# Mutating a minibinder against a Laribacter Phage_TAC_7 protein

A phenylalanine projected from a helix of the target, beside a second one, and in the starting model it met a leucine, a phenylalanine and a tryptophan of the binder. The target was a Phage_TAC_7 domain containing protein from Laribacter, possibly a single domain of it. The binder was a 79-residue minibinder that faced it with its second and third helices.

Target sequence: MNEIVITLKKPVQLNGITVNQLRMREPTLGDQLDVNQLAKNNEEREIMMLSRLCDCAHTDLRALTLRDYAALQDAFFRLAADEPAGKNLVDSGAAAGS

Starting binder sequence: SYEDIREKIEESKRLITENVGGMTEIEAHNFASALSSILFEVLAEVPRGDPTYKRFHDQFKSLWNMLLARMDEIEAANQ

Co-folded model of the target and the binder:
């Protein structure tokens, strides 16, 4: 199970505590299903997912700079990227056949 | 749909590549929001075990790197 620590360029307050790091855990299928059912639109879905994975309030994320928010988005992309063994694209079949 | 997702990614690539050199912070944010919206379409429509899932993420990586690098450039210029 993977986690990414995001170091913020500008500290923010979470629950009254100033922090310069957020910890984002890997999303599970349960996280995706919960967020998809609760969110009414794409904007809500993103914020709910990011706050869920960082264990913070979505209103706390509103204080992030645009650059730091993009760092959270990038971390989510990297955590959501699938690197499982056994993923086989059938391109090798076509290449082998020539 | 898969083709609609592919077309959206291709258009984003063209627009980001053409504009990255003069992109403002607000423009970079708008492009990031568009990419994020496409990602959530992928998550909703493409199962994680589908090989297409990784291909879409690979296509996003270079675009995200360009946007983050541009935002870093802007921040450095403000110092």
């Amino acid at each position: 199970m993977n986690e990414i620590v995001i170091t913020l360029k500008k500290p923010v307050q979470l629950n009254g505590i100033t922090v310069n790091q957020l910890r984002m855990r890997e999303p599970t299928l349960g996280d995706q299903l919960d967020v998809n059912q609760l969110a009414k639109n794409n904007e809500e879905r993103e914020i709910m997912m990011l706050s869920r994975l960082c264990d913070c309030a979505h209103t706390d994320l509103r204080a992030l700079t645009l650059r730091d928010y993009a760092a959270l988005q990038d971390a989510f992309f990297r955590l959501a990227a699938d690197e499982p063994a056994g993923k086989n694209l059938v391109d090798s079949g076509a290449a082998a056949g020539s | 749909s898969y083709e609609d997702i592919r077309e959206k990614i291709e258009e984003s690539k063209r627009l980001i590549t053409e504009n990255v050199g003069g992109m403002t912070e607000i423009e970079a944010h708008n492009f990031a929001s568009a990419l994020s919206s496409i990602l959530f379409e992928v998550l909703a429509e493409v199962p994680r075990g589908d090989p297409t899932y990784k291909r879409f993420h690979d296509q996003f990586k270079s675009l995200w790197n360009m946007l983050l690098a541009r935002m870093d450039e802007i921040e450095a210029a403000n110092q």

Every structure and every verdict on binding here was predicted by computation, and none was measured. Each round mutated the working design, the top-ranked binder up to that point, and was judged against it. Mutated residues always belonged to the binder.

## Round 1: E25→K

E25, on helix 2, rested against target L66. Reversing its charge was predicted to be severely damaging, and the mutation was dropped. The variant could not be placed reliably on the target, so any explanation is tentative, but the lysine may have been repelled by nearby target R67.

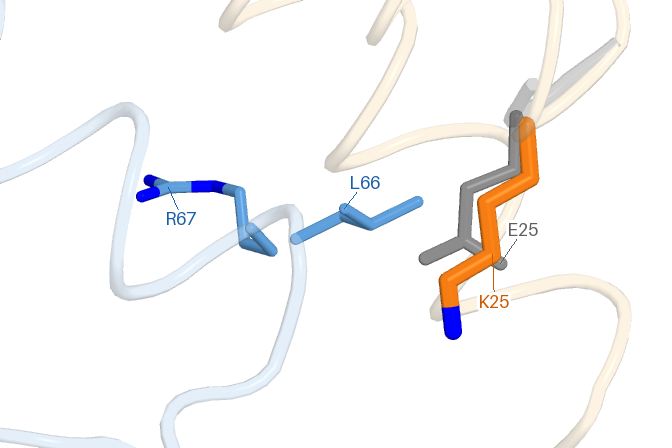
E25→K laid onto the earlier design's pose near target L66 and R67, with the old side chain gray, the new one orange and target residues blue. Only one of the repeated predictions is pictured each time, with dashes for its possible hydrogen bonds; the description keeps to bonds found in a majority of the models.

## Round 2: K54→H

K54, on helix 3, had no lasting contact with the target. Histidine ranked about level with it and was not adopted. The ring reached target E83, but a contact with this probably flexible stretch beyond the target's helix seemed to be worth little.

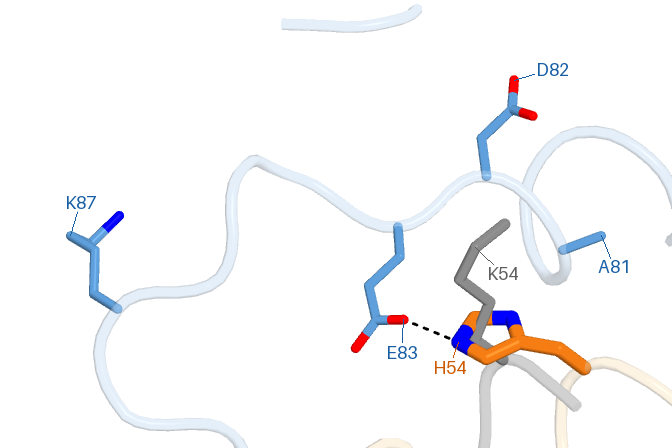
K54→H with target A81, D82, E83 and K87.

## Round 3: M71→D

M71, on helix 3, lay against target R67 and A70. Aspartate was computed to be strongly unfavorable, so methionine stayed. No trustworthy arrangement of the complex emerged. A short, charged side chain is costly to remove from water, and it probably could not replace methionine as a cover for the alanine and the arginine's hydrocarbon stem.

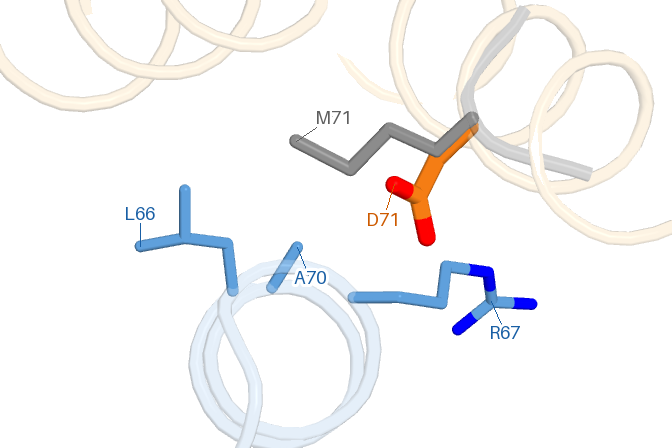
M71→D laid onto the earlier design's pose, with target L66, R67 and A70.

## Round 4: L68→F

L68, on helix 3, touched target A70 and D74. Phenylalanine was predicted to be tolerated without benefit, and leucine was retained. The ring kept both partners and added target R67, suggesting that there was room for more bulk but little reward for it.

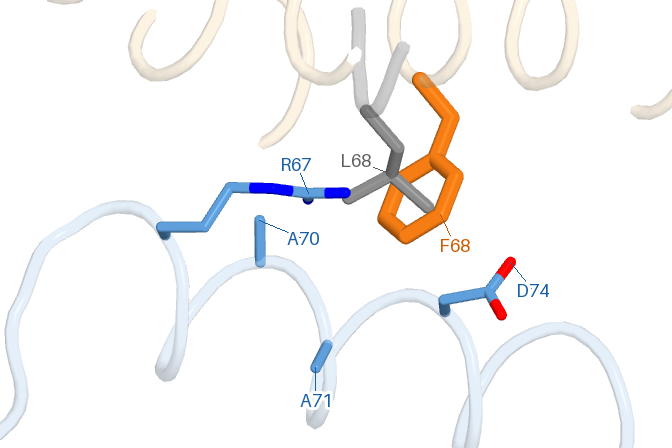
L68→F with target R67, A70, A71 and D74.

## Round 5: H29→Y/L35→Y/D72→S

On helix 2, H29 leaned on target L66 and L35 had no steady partner, while D72 on helix 3 formed a salt bridge with target R67. The triple mutant ranked lower and was set aside. Its placement on the target was uncertain. Losing the salt bridge or crowding the interface with either tyrosine could have been responsible, but the three effects could not be separated.

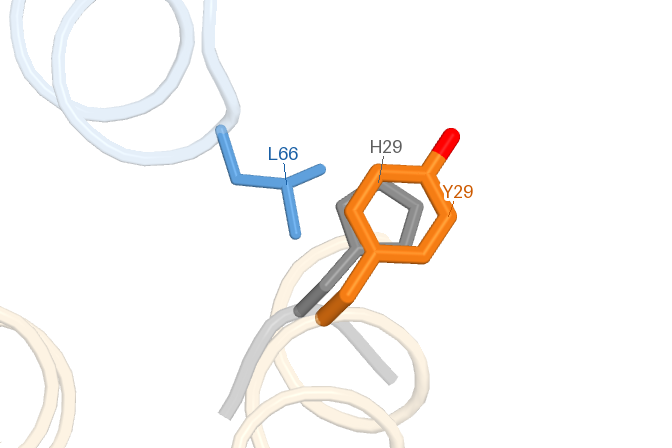
H29→Y with target L66.

## Round 6: W64→F

W64, in the middle of helix 3, contacted target Q73 and F77, the phenylalanine at the heart of the site. The mutation was predicted to stabilize the complex greatly, and it entered the working design.

F64 kept both contacts and added target A70 and D74, although binder L43 lost its contact with target F76. A smaller side chain thus touched more of the target. The likely reason is that a single ring settled between turns of the target helix where the bulkier indole fitted poorly.

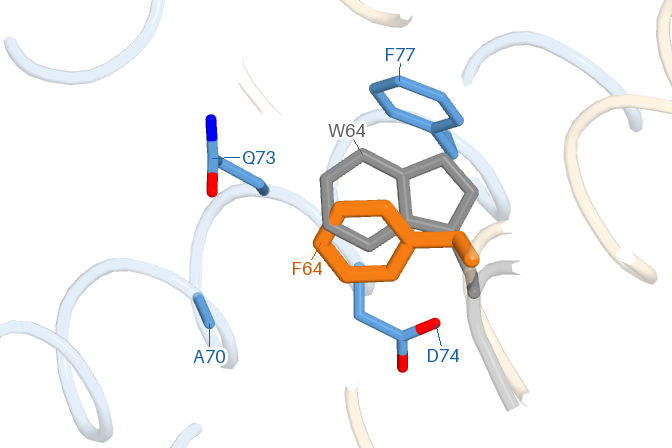
W64→F with target A70, Q73, D74 and F77.

## Round 7: K13→R/S36→V/L43→M

K13, on helix 1, had no consistent target contact. On helix 2, S36 lay against target E46 and hydrogen-bonded to it, and L43 made a backbone hydrogen bond to target Q32. Together the mutations were computed to be favorable, and all three were carried forward.

R13 remained without a partner. V36 gave up the hydrogen bond but nestled among target E46, Q73, F76 and F77. M43 kept its backbone bond and pressed against target Q32 and F76, while binder S33 gained a hydrogen bond to target Q73. Better nonpolar coverage of the two phenylalanines was a plausible cause, though no single mutation could be credited.

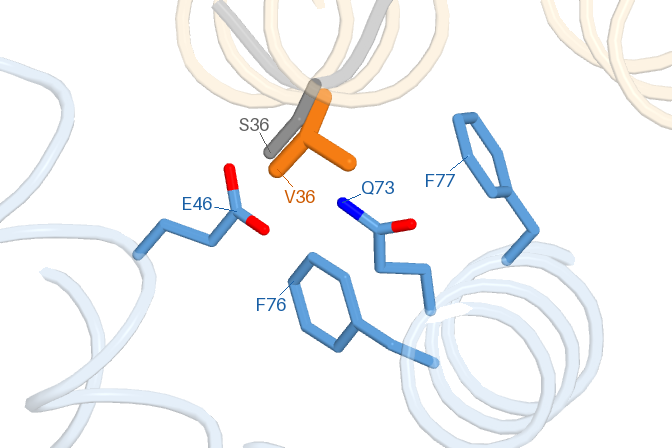
S36→V with target E46, Q73, F76 and F77.

## Round 8: H57→T

H57, on helix 3, touched target A81 and hydrogen-bonded to the backbone of target F77. Threonine was superior by the score and joined the working design. It kept only the A81 contact, but binder L35 now reached target F77 and binder M43 reached target P27. The smaller residue may have let the helices seat more closely, outweighing the lost hydrogen bond.

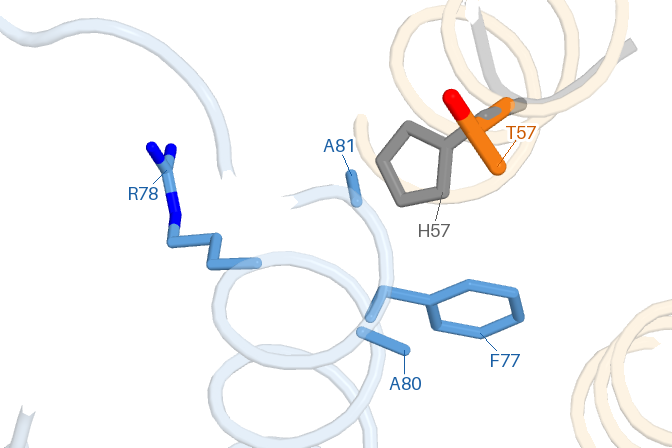
H57→T with target F77, R78, A80 and A81.

## Round 9: Y53→I

Y53, on helix 3, formed a hydrogen bond with the backbone of target A80. Isoleucine was predicted to destabilize the complex and was rejected. It held no stable contact, and a hydrogen bond between binder S33 and target E46 also disappeared. Tyrosine's length and hydroxyl probably served to tether the end of the target helix.

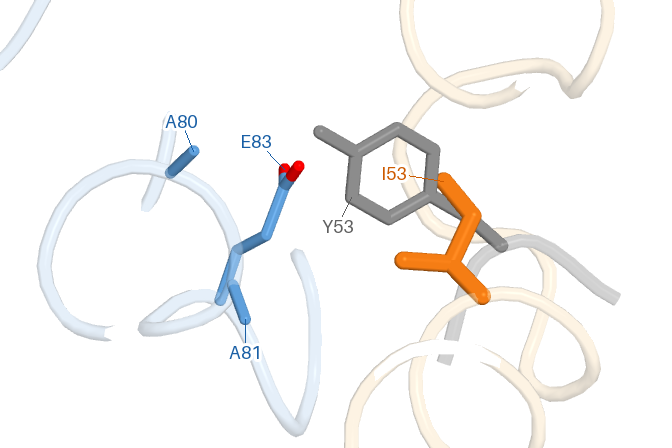
Y53→I with target A80, A81 and E83.

## Round 10: M43→Y

M43 sat among target P27, F76 and A80. Tyrosine ranked lower, so methionine remained. The ring retained all those partners and added target Q32, so the contacts alone did not explain the loss. A rigid ring with a polar tip may have suited this mostly nonpolar recess less well than a flexible chain.

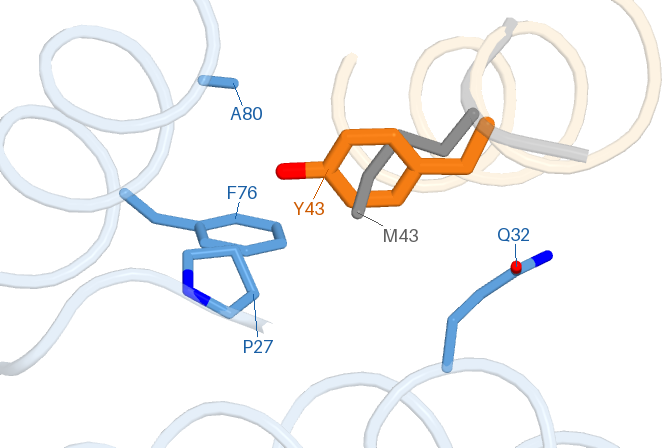
M43→Y with target P27, Q32, F76 and A80.

## Round 11: K61→Q/F64→L/L68→Q

Along helix 3, K61 formed a salt bridge with target E83, F64 contacted target A70, Q73, D74 and F77, and L68 touched A70 and D74. The combination was computed to be roughly neutral and was not kept.

L64 held only target F77, and both glutamines merely grazed the target. Binder V36, S37 and M43 also lost their respective contacts with target Q73, N42 and F76. The thinner interface did not account for the unchanged rank, a reminder that contacts are an imperfect guide.

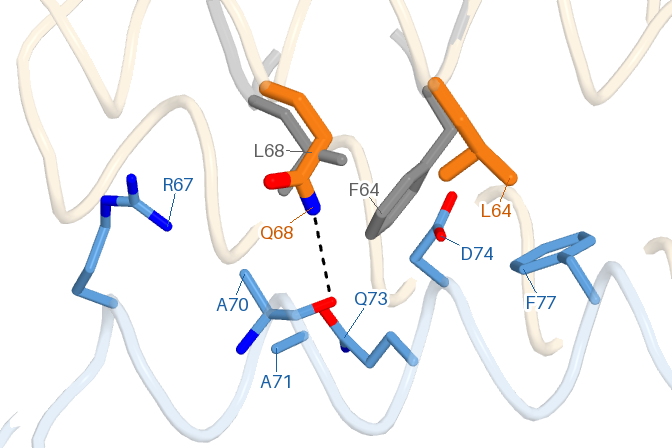
F64→L/L68→Q with target R67, A70, A71, Q73, D74 and F77.

## Round 12: I26→V

I26, on helix 2, only brushed target L66. Valine left the ranking essentially unchanged and was not taken up. It brushed L66 just as lightly, so the carbon it lacked had probably contributed little.

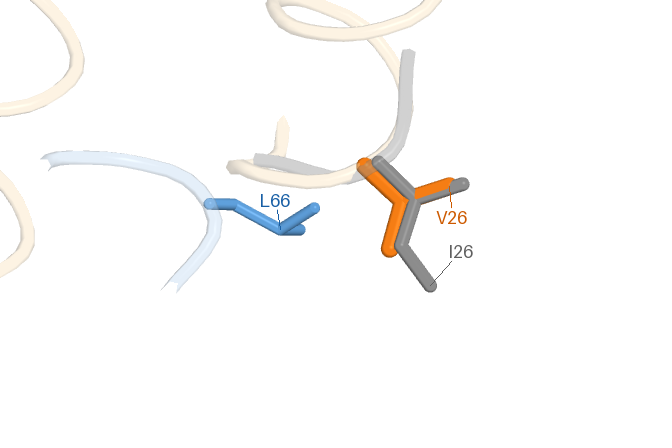
I26→V with target L66.

## Round 13: F60→L

F60, on helix 3, lay against target F77. Leucine was predicted to be advantageous and became part of the working design. It kept that contact, while binder S33 lost its hydrogen bond to target Q73 and binder L35 withdrew from F77. These changes did not explain the gain, although leucine may have fitted beside the target ring with less strain.

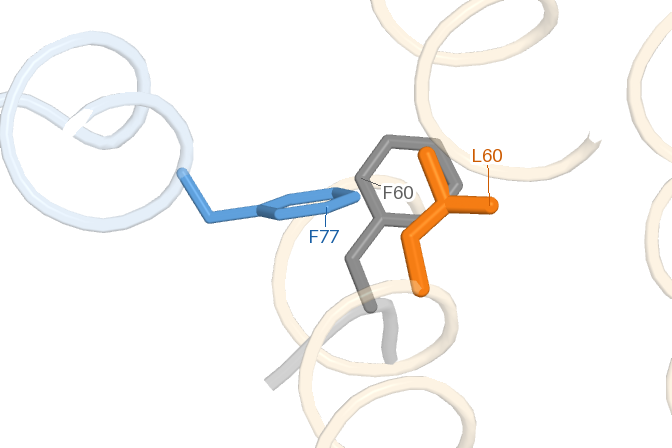
F60→L with target F77.

## Round 14: R48→H

R48, in the loop between helices 2 and 3, skimmed target A80 and D82. Histidine ranked about the same, and arginine stayed. The new residue made only faint contact with A80, which suggested that a full positive charge mattered little here.

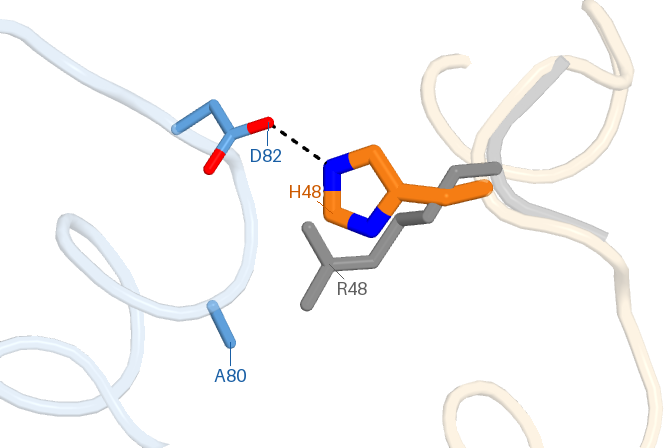
R48→H with target A80 and D82.

## Round 15: S33→T/R48→Q/N65→D

S33, on helix 2, hydrogen-bonded to target E46. R48 lightly touched target A80 and D82, and N65, on helix 3, just reached target D74. The set was predicted to be tolerated but was not carried forward.

T33 lost the hydrogen bond, and D65 put a negative charge near target D74. Q48 met target P84 and hydrogen-bonded to the backbone of target A85. Gains and losses may have cancelled, or each may simply have been small.

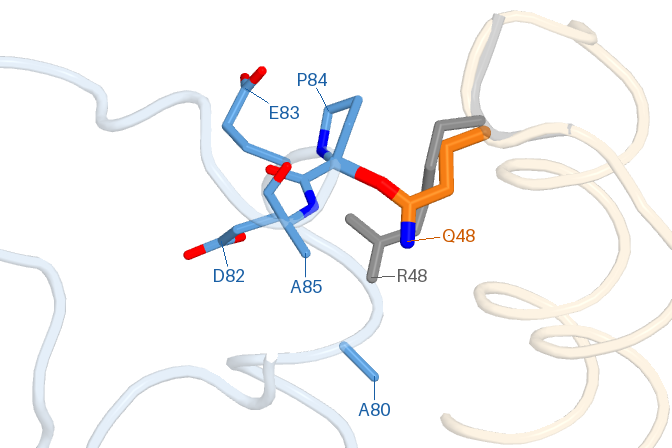
R48→Q with target A80, D82, E83, P84 and A85.

## Round 16: F64→R

F64 was still seated among target A70, Q73, D74 and F77. Arginine was inferior by the score and was discarded.

R64 formed a salt bridge with target D74 and still touched F77, but it lost A70 and Q73 and came close to the like charge of target R78. Binder S33 and L35 regained their contacts with target Q73 and F77, respectively. Since the variant with leucine here had held its rank despite sparser contacts, introducing a charge seemed the likelier problem.

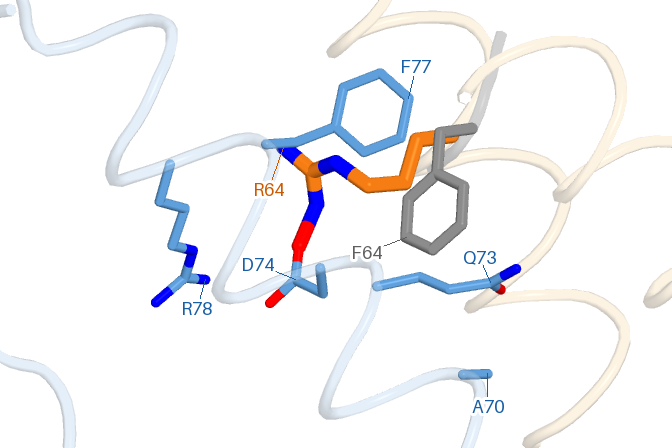
F64→R with target A70, Q73, D74, F77 and R78.

## Round 17: R48→W

R48, with its glancing contacts to target A80 and D82, was changed to tryptophan. The mutation was computed to be neutral and was not retained. The indole spread across target D82, E83 and P84, a polar and probably mobile segment that seemed to offer little useful burial.

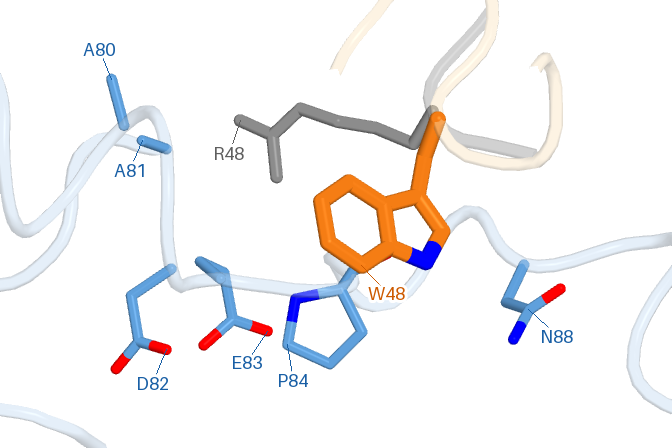
R48→W with target A80, A81, D82, E83, P84 and N88.

## Round 18: R48→Y

Tyrosine replaced the same loop arginine at the fringe of target A80 and D82. The variant ranked alongside the working design, which stayed as it was. Y48 rested on target P84, and binder M43 picked up target Q32. As with the other residues tried here, contacts at this rim appeared to count for little.

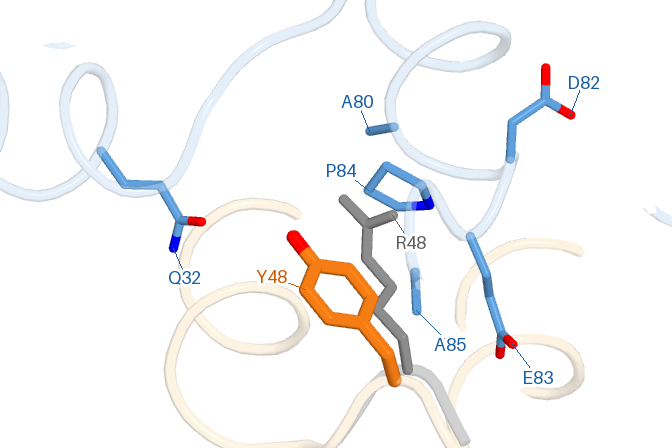
R48→Y with target Q32, A80, D82, E83, P84 and A85.

## Round 19: A32→E/S37→T/A44→S

On helix 2, A32 grazed target Q73, S37 hydrogen-bonded to target N42, and A44 grazed target Q32. The three mutations were predicted to be tolerated with no gain, and none was kept.

E32 stayed marginal, T37 lost the bond to N42, and S44 gained one to target Q32. Binder M71 also slipped off target A70. Trading one peripheral hydrogen bond for another may have left the balance unchanged.

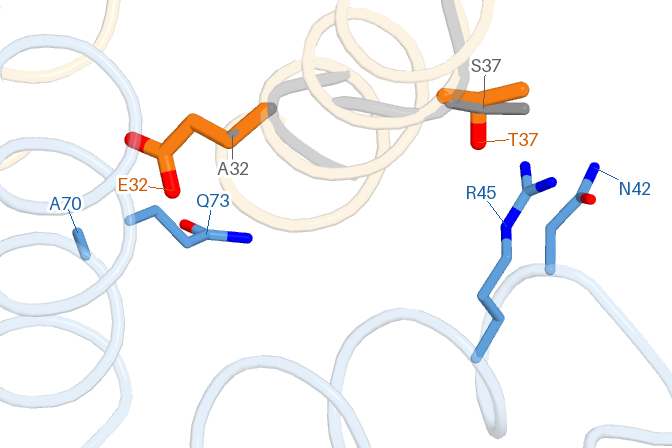
S37→T/A32→E with target N42, R45, A70 and Q73.

## The final design: K13→R/S36→V/L43→M/H57→T/F60→L/W64→F

The best design overall was the one reached in round 13, which also carried the mutations of rounds 6, 7 and 8. It ranked far higher than the start, and its interface was predicted with confidence.

Final binder sequence: SYEDIREKIEESRRLITENVGGMTEIEAHNFASALVSILFEVMAEVPRGDPTYKRFTDQLKSLFNMLLARMDEIEAANQ

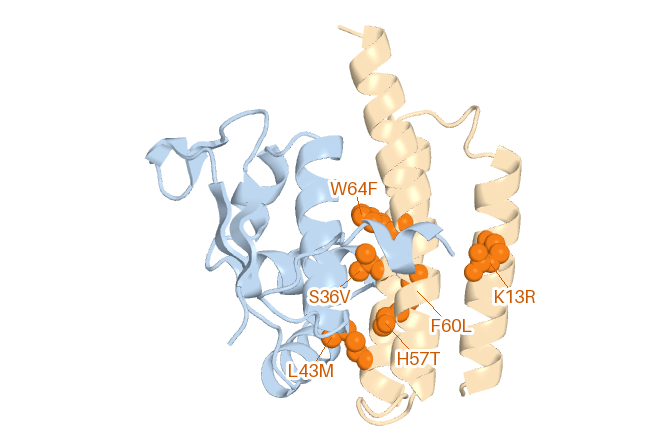
The whole final complex, with the target pale blue, the binder pale orange and side chains that differ from the start as orange spheres.

## What this target wanted from a binder

The predictions favored a close nonpolar fit around target F76 and F77, supplied by binder V36, L39, F40 and M43 on helix 2 and L60 and F64 on helix 3. Moderate size often did best: phenylalanine over tryptophan at 64, leucine over phenylalanine at 60, methionine over tyrosine at 43 and, beside the core, threonine over histidine at 57. V36 was only tested in combination, and the roles of L39 and F40 were inferred from the models alone.

Around that core, the predictions favored a tyrosine at binder position 53 to reach the backbone of target A80, a methionine at 71 over target L66, R67 and A70, and a glutamate rather than a lysine at 25. In the final model, binder K61, D72 and E75 also formed salt bridges with target D74, R67 and K9, respectively, though none was tested alone.

The changes to avoid, by these predictions, were a positive charge at binder position 25 or 64, an aspartate at 71, a tyrosine at 43, loss of the tyrosine at 53, and the combination H29→Y/L35→Y/D72→S. Positions 26, 48, 54 and 68 accepted the substitutions tried without improving, so predicted binding gained more from refining the fit around the two target phenylalanines than from adding contacts at the rim.